# Minibinder design against a Parcubacteria elongation factor P domain protein

The target was an elongation factor P C-terminal domain-containing protein from the Parcubacteria group.

Target sequence: MLGINDLKRGLVIVVDGEPFRIMTVQHTHIGRGSANVQTKVRSVISGKIFDKTFKPADTFEEAEIRKEGIKFIYSRNGEFWFHEGANPSKRFSLSEDSVGDQKDYLKPDLEIKSLLFRGEIIGVEIPVKVTYEVSEAPPNIKGNTAQGGNKQVTIETGLKISTPMFIETGDRIVVNTDTGEYVERG

The binder was a helical miniprotein of 66 residues.

Starting binder sequence: DEILEYILKKAKENGDEELYDMLKFMRDIYESLKKEGGSSSEYKRFEKMFEKFMKELLKYFKKQEQ

Structure prediction before any mutation:
């Protein structure tokens, strides 16, 4: 059992049965007495960040997360199929909820890791910055070019990304898979 | 095609009924997309995924024959 003084960046703890990675920790004194601990935590399952405040008497279990290399096979009807990186005969599926926002970034050549918690696969992890090919970009309309304008393009996974106007079909772009934002040309 | 038939045969020999059924299902999807004249991007994307998976299986089964 861990206490609030054990909380540090990078630690993964269990809160209400869900594993969270500590992103930041700040001890705050409020008046005279025990200090609360204010944290930003990232759900290992959803990847979303939450603000959580812990009291001096709170205790925690450290979560043990194992990562395994996997490959994406395909998806259909809300099911996402993967195989072990070294053994394509070993397969499993994850629901759309388990894959979460990452569903729109999966492609065959992507380096993916499964996340295992208490013997179960609870999700997947993909790189934060990934290069994608643009499969469709609308043409620029002459006389309608405003400075600093953006347009919506479609990348190879079918996801639409807002990009600078100079991005064309066939271009390669780096996308932040946590935010869905264009980063740079690839 | 010869690669798919080989892989299906290996799945059956290994008793991997799930793999066998998955490959037949993916073949049906592939043929359906081709037959319906689906968008070139949807057909091309699925073809790429299917071909990648078959290549991984081919390497895996060929290694087992050694």
């Amino acid at each position: 059992m861990l206490g609030i003084n054990d909380l540090k960046r990078g630690l993964v703890i269990v809160v209400d049965g869900e594993p969270f990675r500590i992103m930041t920790v700040q001890h705050t004194h409020i008046g005279r007495g025990s200090a609360n601990v204010q944290t930003k935590v990232r759900s290992v399952i959803s990847g979303k960040i939450f603000d959580k405040t812990f009291k001096p008497a709170d205790t925690f279990e450290e979560a043990e997360i194992r990562k395994e290399g996997i490959k994406f096979i395909y998806s259909r009807n809300g099911e996402f199929w993967f195989h072990e990186g070294a053994n394509p005969s070993k397969r499993f599926s994850l629901s759309e909820d388990s894959v979460g926002d990452q569903k729109d970034y999966l492609k065959p050549d992507l380096e993916i890791k499964s996340l295992l918690f208490r013997g179960e696969i609870i999700g997947v992890e993909i790189p934060v910055k990934v290069t994608y090919e643009v499969s469709e970009a609308p043409p620029n309309i002459k006389g309608n070019t405003a400075q600093g304008g953006n347009k919506q393009v479609t990348i190879e996974t079918g996801l639409k990304i807002s990009t600078p106007m100079f991005i064309e079909t066939g271009d390669r772009i780096v996308v932040n898979t946590d935010t869905g934002e264009y980063v740079e040309r690839g | 095609d010869e690669i798919l038939e080989y892989i299906l045969k290996k799945a059956k020999e290994n008793g991997d009924e799930e793999l066998y059924d998955m490959l037949k299902f993916m073949r049906d999807i592939y043929e359906s997309l081709k037959k319906e004249g689906g968008s070139s991007s949807e057909y091309k994307r699925f073809e790429k995924m299917f071909e990648k998976f078959m290549k991984e299986l081919l390497k895996y089964f060929k290694k087992q024959e050694q």

The site lay across target strands carrying Phe72, Ile73, Tyr74, Arg76, Trp81, His83 and Arg91, bordered by loops at Gly85 to Ser89, Pro108 to Asp109, and Glu156 to Thr157. The binder faced it mainly with its second and third helices. All structures and binding outcomes here were predictions, with no affinity measurements behind them. A script chose the edits, and each trial was compared with the parent sequence, the best design up to that point.

## Trial 1: M26P and L57D

Binder Met26, in helix 2, lay against target Ile73 and Tyr74, while Leu57, in helix 3, rested on target Pro88. Predicted affinity was much lower after M26P and L57D, and both were discarded. The variant had no reliable placement. Proline may have distorted the helix, and aspartate was probably a poor partner for a nonpolar ring.

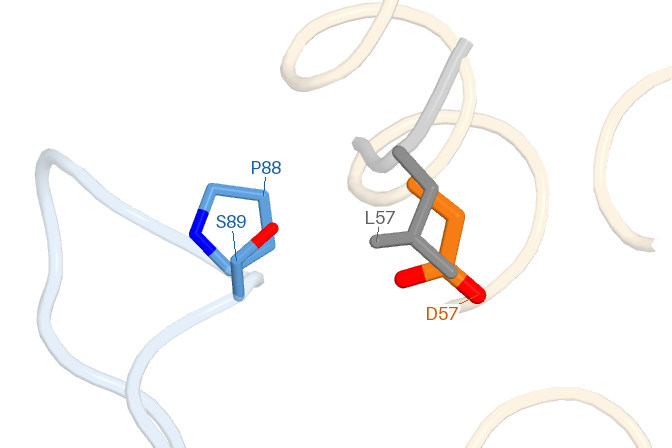
L57D overlaid on the parent's pose near Pro88 and Ser89, with the old side chain gray, the new one orange and target residues blue. Throughout, dashed lines are the polar contacts of just the one model drawn; the text counts only contacts that most of the models share.

## Trial 2: S41I and M49Q

In helix 3, binder Ser41 had no consistent partner, and Met49 touched target Phe72, Tyr74 and Pro108. With S41I and M49Q, the variant came out far ahead in the prediction and became the parent sequence. Ile41 reached target Ser135 and Thr154, Gln49 kept Tyr74 and Pro108, and binder Arg45 gained a hydrogen bond to the target's Thr157 backbone. The branched isoleucine plausibly extended the interface, though neither edit was tested alone.

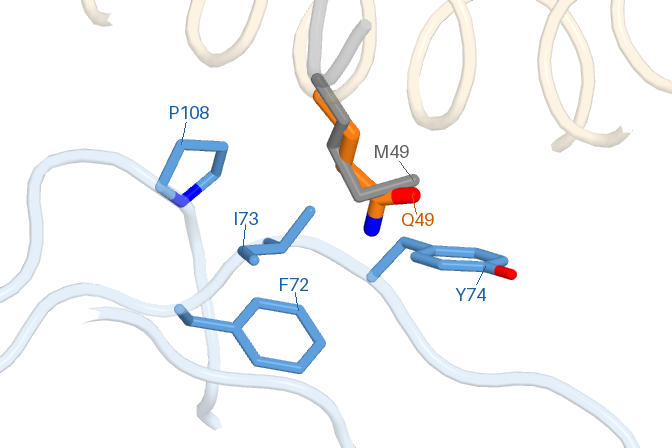
M49Q beside target Phe72, Ile73, Tyr74 and Pro108.

## Trial 3: E18H and L57A

E18H replaced a helix 2 glutamate that touched target Trp81 and formed a salt bridge with Arg91. L57A shortened the leucine on target Pro88. The calculation strongly disfavored the pair and gave no dependable binding geometry. Losing both a complementary charge and nonpolar bulk may have been the cause.

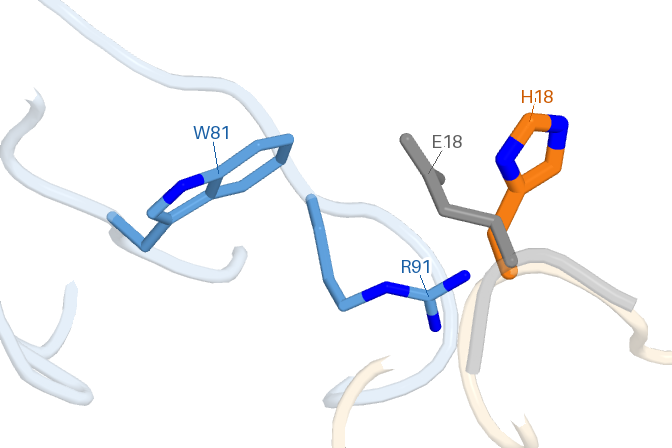
E18H overlaid on the parent's pose near target Trp81 and Arg91.

## Trial 4: D16E and M22D

Binder Asp16, in a loop, paired with target Arg91, and Met22, in helix 2, contacted target Ile73, Tyr74, Trp81 and Arg91. D16E with M22D was predicted to be harmful. Glu16 hydrogen-bonded to target Ser89 instead, and Asp22 formed a salt bridge with Arg91 as binder Glu18 lost its own. The new charge pair apparently could not replace methionine's nonpolar packing.

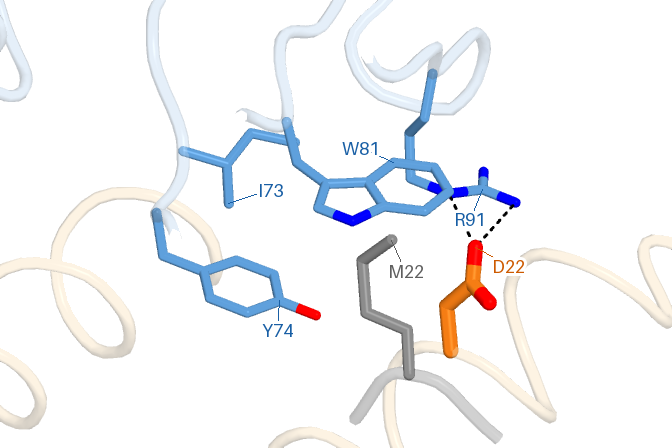
M22D among target Ile73, Tyr74, Trp81 and Arg91.

## Trial 5: D16I and R45Y

D16I removed the loop acid paired with target Arg91. R45Y replaced the helix 3 arginine that lay on target Thr157 and hydrogen-bonded to its backbone. By the model, this variant was far less likely to bind, and its position was uncertain. Polar anchors at two separate parts of the site had probably gone at once.

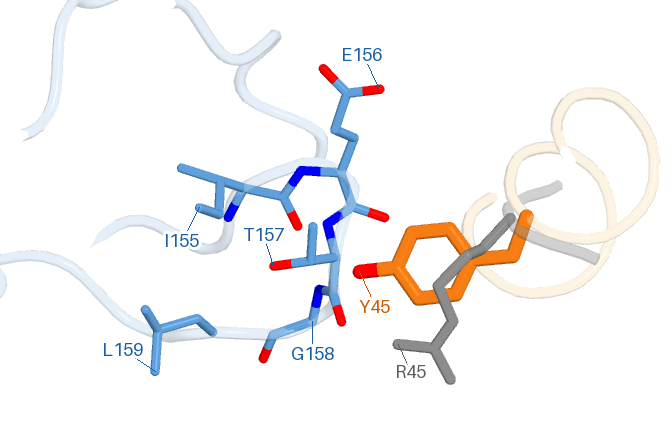
R45Y overlaid on the parent's pose near target Ile155 to Leu159.

## Trial 6: L19F and M22W

L19F and M22W put aromatic rings into helix 2, where binder Leu19 touched target Arg91 and Met22 met Ile73, Tyr74, Trp81 and Arg91. The variant came out far behind in the prediction. Trp22 kept those partners and Phe19 added target Ser89, but binder Asp16 lost its salt bridge and Met26 lost target Ile73. The larger rings may have displaced their neighbors.

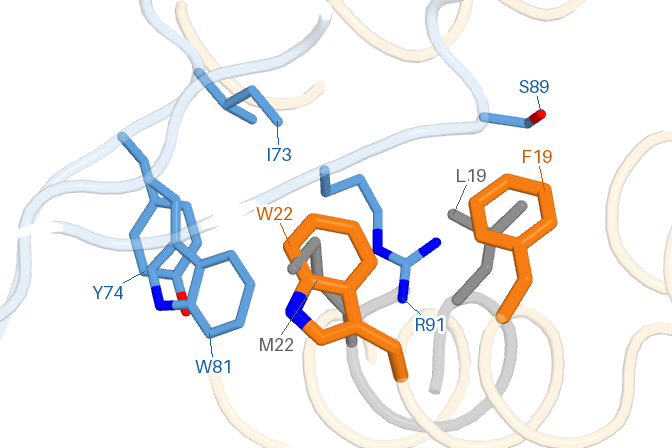
M22W and L19F with target Ile73, Tyr74, Trp81, Ser89 and Arg91.

## Trial 7: L19Q and R45Y

Binder Leu19 leaned on target Arg91, and Arg45 held the target's Thr157 backbone. Predicted affinity fell sharply with L19Q and R45Y, and no convincing complex emerged. Tyrosine at 45 had now accompanied two large losses, suggesting that it could not stand in for arginine, although the partner edits may have contributed.

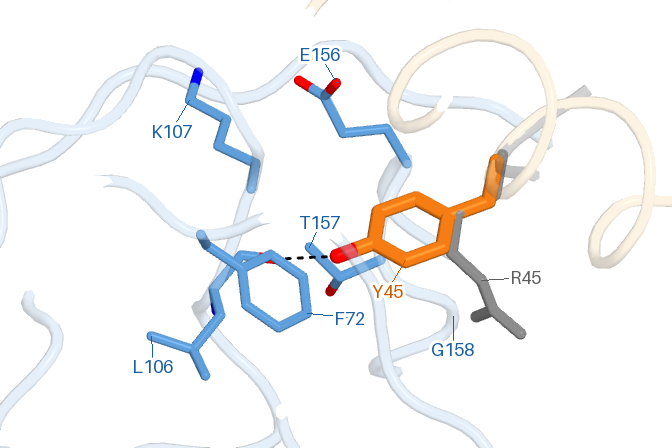
R45Y with target Phe72, Leu106, Lys107 and Glu156 to Gly158.

## Trial 8: R45E and F61T

R45E reversed the charge of the binder residue on target Thr157, and F61T shrank a helix 3 residue that only grazed target Ser89. The pair was predicted to be very harmful, leaving the binding mode unresolved. Glutamate could not donate arginine's hydrogen bond and may have been repelled by target Glu156. Phe61 might also have supported the binder's fold.

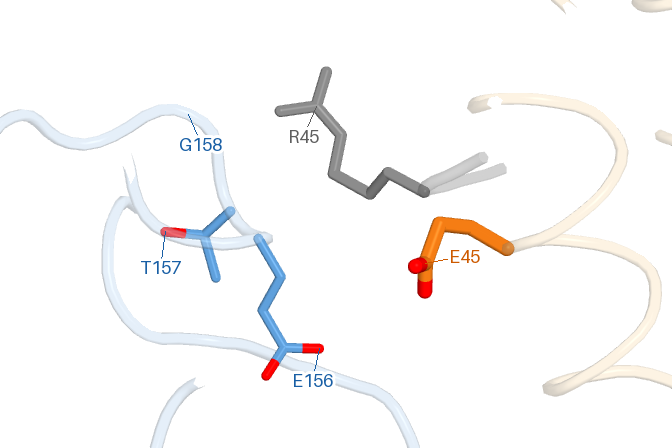
R45E near target Glu156, Thr157 and Gly158.

## Trial 9: F46M and F53Q

F46M and F53Q removed two helix 3 rings: binder Phe46 brushed target Tyr74, while Phe53 sat against Ile73 and His83. The model made binding far less likely and could not settle on a pose. Glutamine probably covered that patch poorly, and the binder's core may also have suffered.

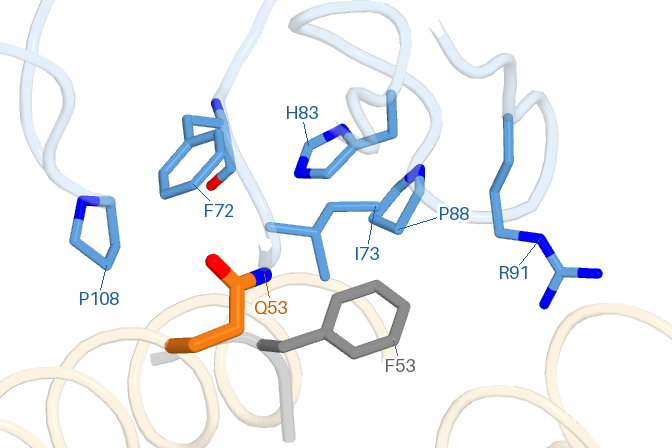
F53Q with target Phe72, Ile73, His83, Pro88, Arg91 and Pro108.

## Trial 10: L19I and E56R

Binder Leu19 contacted target Arg91, and Glu56, in helix 3, lay on target Pro88. L19I with E56R was heavily disfavored by the calculation. Arg56 touched target Lys71 and hydrogen-bonded to His83 and the backbones of Phe72 and Pro108. However, Ile19 shifted to target Ser89, binder Asp16 lost its salt bridge, and Tyr60 lost packing on target Asn87 and Ser89. The new bonds seemingly did not repay these losses.

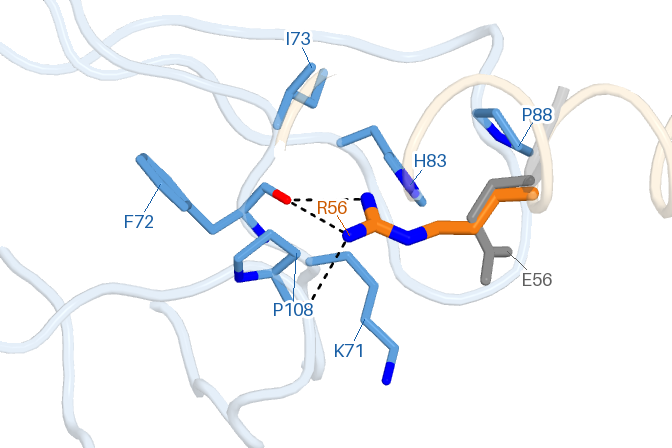
E56R with target Lys71, Phe72, Ile73, His83, Pro88 and Pro108.

## Trial 11: F25D and S32R

In helix 2, binder Phe25 lay against target Tyr74 and Arg76, while Ser32 had no regular contact. F25D with S32R was predicted to be helpful, and both edits entered the parent sequence. Asp25 hydrogen-bonded to Tyr74 and formed a salt bridge with Arg76, and binder Tyr60 gained a hydrogen bond to target Ser89. Arg32 found no lasting partner, so the acid's match to a hydroxyl and a positive charge was the likelier explanation.

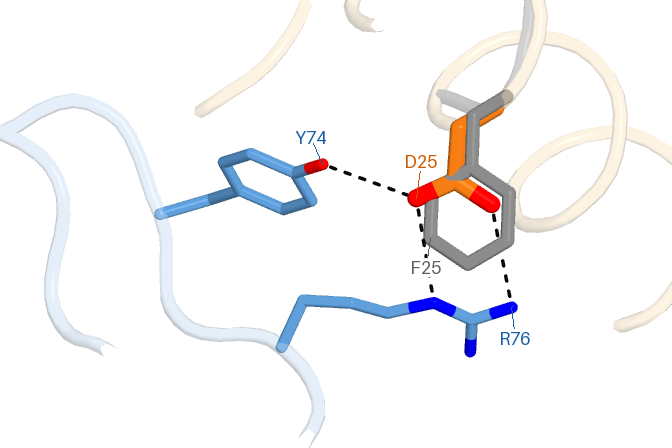
F25D beside target Tyr74 and Arg76.

## Trial 12: I29R and K35R

Further along helix 2, binder Ile29 touched target Arg76, and Lys35 had no stable partner. I29R and K35R were predicted to be harmless but brought no clear gain, so the parent sequence stood. Arg29 hydrogen-bonded to the target's Ser75 backbone, perhaps offsetting the lost packing, while Arg35 remained unengaged.

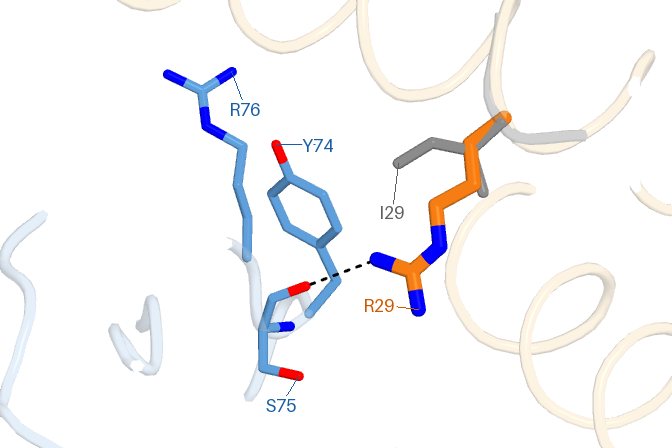
I29R near target Tyr74, Ser75 and Arg76.

## Trial 13: D25E and Q49F

D25E lengthened the binder acid bonded to target Tyr74 and Arg76, and Q49F replaced the glutamine on target Tyr74 and Pro108. Predicted affinity was essentially unchanged, and neither edit was kept. Glu25 preserved both polar interactions, suggesting that either acid could serve. Phe49 contacted target Phe72, Leu106, Lys107 and Pro108 but left Tyr74, possibly an even trade.

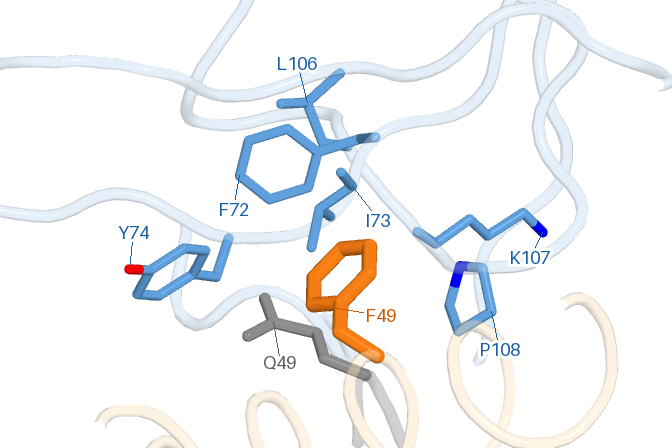
Q49F with target Phe72 to Tyr74 and Leu106 to Pro108.

## Trial 14: Q49L and L57W

Binder Gln49 spanned target Tyr74 and Pro108, and Leu57 covered Pro88. Q49L and L57W left the variant far behind in the prediction. Leu49 traded Tyr74 for Phe72, and Trp57 additionally reached target Ser89. Binder Phe53 lost target His83, and Tyr60 lost its hydrogen bond to target Asn87, hinting that tryptophan crowded this loop.

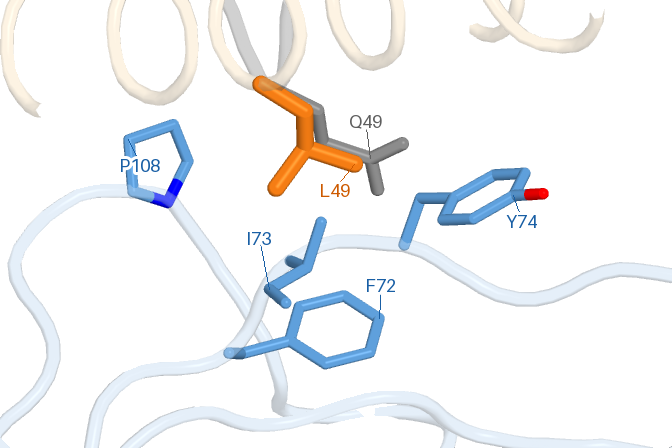
Q49L beside target Phe72, Ile73, Tyr74 and Pro108.

## Trial 15: D25T and L57R

D25T took away the binder charge facing target Arg76 and Tyr74, while L57R put a charge against target Pro88. Binding became much less likely by the model, with no trustworthy arrangement of the two chains. Threonine could not maintain the salt bridge, and arginine probably suited the proline surface poorly.

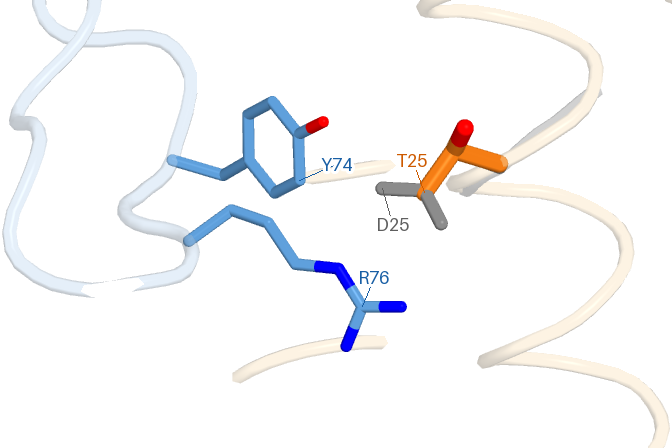
D25T overlaid on the parent's pose near target Tyr74 and Arg76.

## Trial 16: E56Q and L57F

Binder Glu56 rested on target His83 and Pro88, with Leu57 also on Pro88. Predicted affinity was far lower with E56Q and L57F. Gln56 made only glancing contacts, Phe57 spread onto target Ser89, and binder Tyr60 lost its hydrogen bond to that serine. As with tryptophan, a ring at 57 may have disturbed the fit.

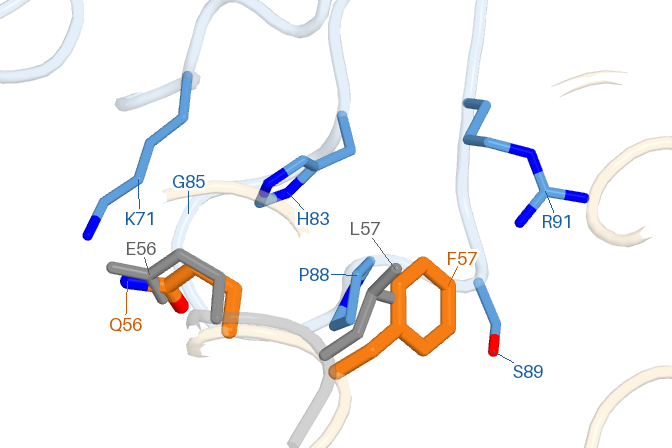
E56Q and L57F with target Lys71, His83, Gly85, Pro88, Ser89 and Arg91.

## Trial 17: D25Y and Q49M

D25Y replaced the binder acid engaging target Tyr74 and Arg76, and Q49M restored the original methionine near target Tyr74 and Pro108. The calculation disfavored this combination by a wide margin. Tyr25 touched both partners and hydrogen-bonded to Arg76, Met49 regained target Phe72, and binder Ile41 lost target Thr154. The missing salt bridge may have mattered, but the contacts did not fully explain so large a drop.

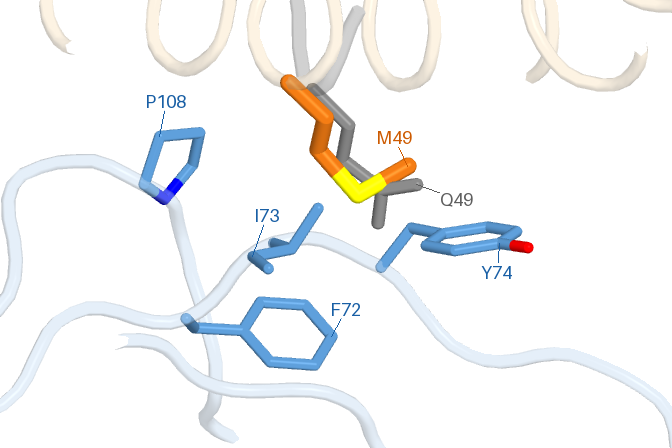
Q49M beside target Phe72, Ile73, Tyr74 and Pro108.

## Trial 18: E56I and Y60W

Binder Glu56 lay on target His83 and Pro88. Tyr60, late in helix 3, covered target Asn87 to Ser89 and hydrogen-bonded to Asn87 and Ser89. E56I with Y60W came out level in the prediction and was not adopted. Ile56 kept both contacts, while Trp60 touched Asn87 and Pro88 without the hydrogen bonds. Added nonpolar surface may have compensated.

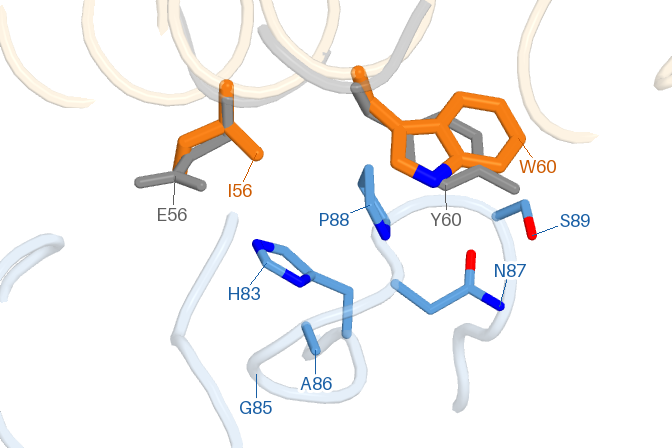
Y60W and E56I with target His83 and Gly85 to Ser89.

## The best design

The best design came from trial 11 and carried F25D, S32R, S41I and M49Q. Its predicted affinity was much higher than that of the start, and its interface was modelled confidently. Binder Lys48 and Lys52 also formed salt bridges with target Glu156 and Asp109, respectively.

Final binder sequence: DEILEYILKKAKENGDEELYDMLKDMRDIYERLKKEGGSSIEYKRFEKQFEKFMKELLKYFKKQEQ

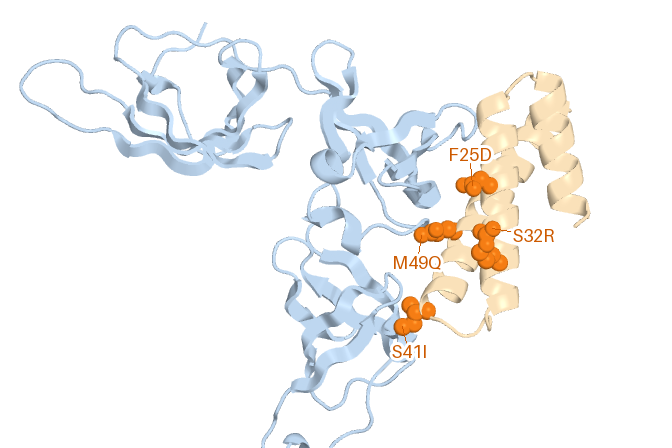
The final complex, with the target pale blue, the binder pale orange and side chains that differed from the start as orange spheres.

## What the predictions favored at this site

Because edits came in pairs, the preferences at single positions were inferences. The predictions favored a nonpolar center, with binder Met22, Met26, Phe46 and Phe53 over target Ile73, Tyr74, Trp81 and His83. Around it, they favored acids facing the target's arginines: binder Asp16 and Glu18 at Arg91, and aspartate or glutamate at 25 by Arg76. Binder Ile41 and Arg45 suited the patch around target Ser135, Thr154 and Thr157, while Leu57 and Tyr60 fitted the target's Pro88 loop.

Some variation was tolerated in the pairings tried, including arginine at binder position 29, phenylalanine in place of Gln49, and isoleucine at 56 with tryptophan at 60. The predictions argued against proline within helix 2, polar replacements in the nonpolar center, and loss of the acids. Every variant that replaced binder Leu19, Met22, Arg45 or Leu57 came out behind in the prediction, even when the new side chain made additional contacts.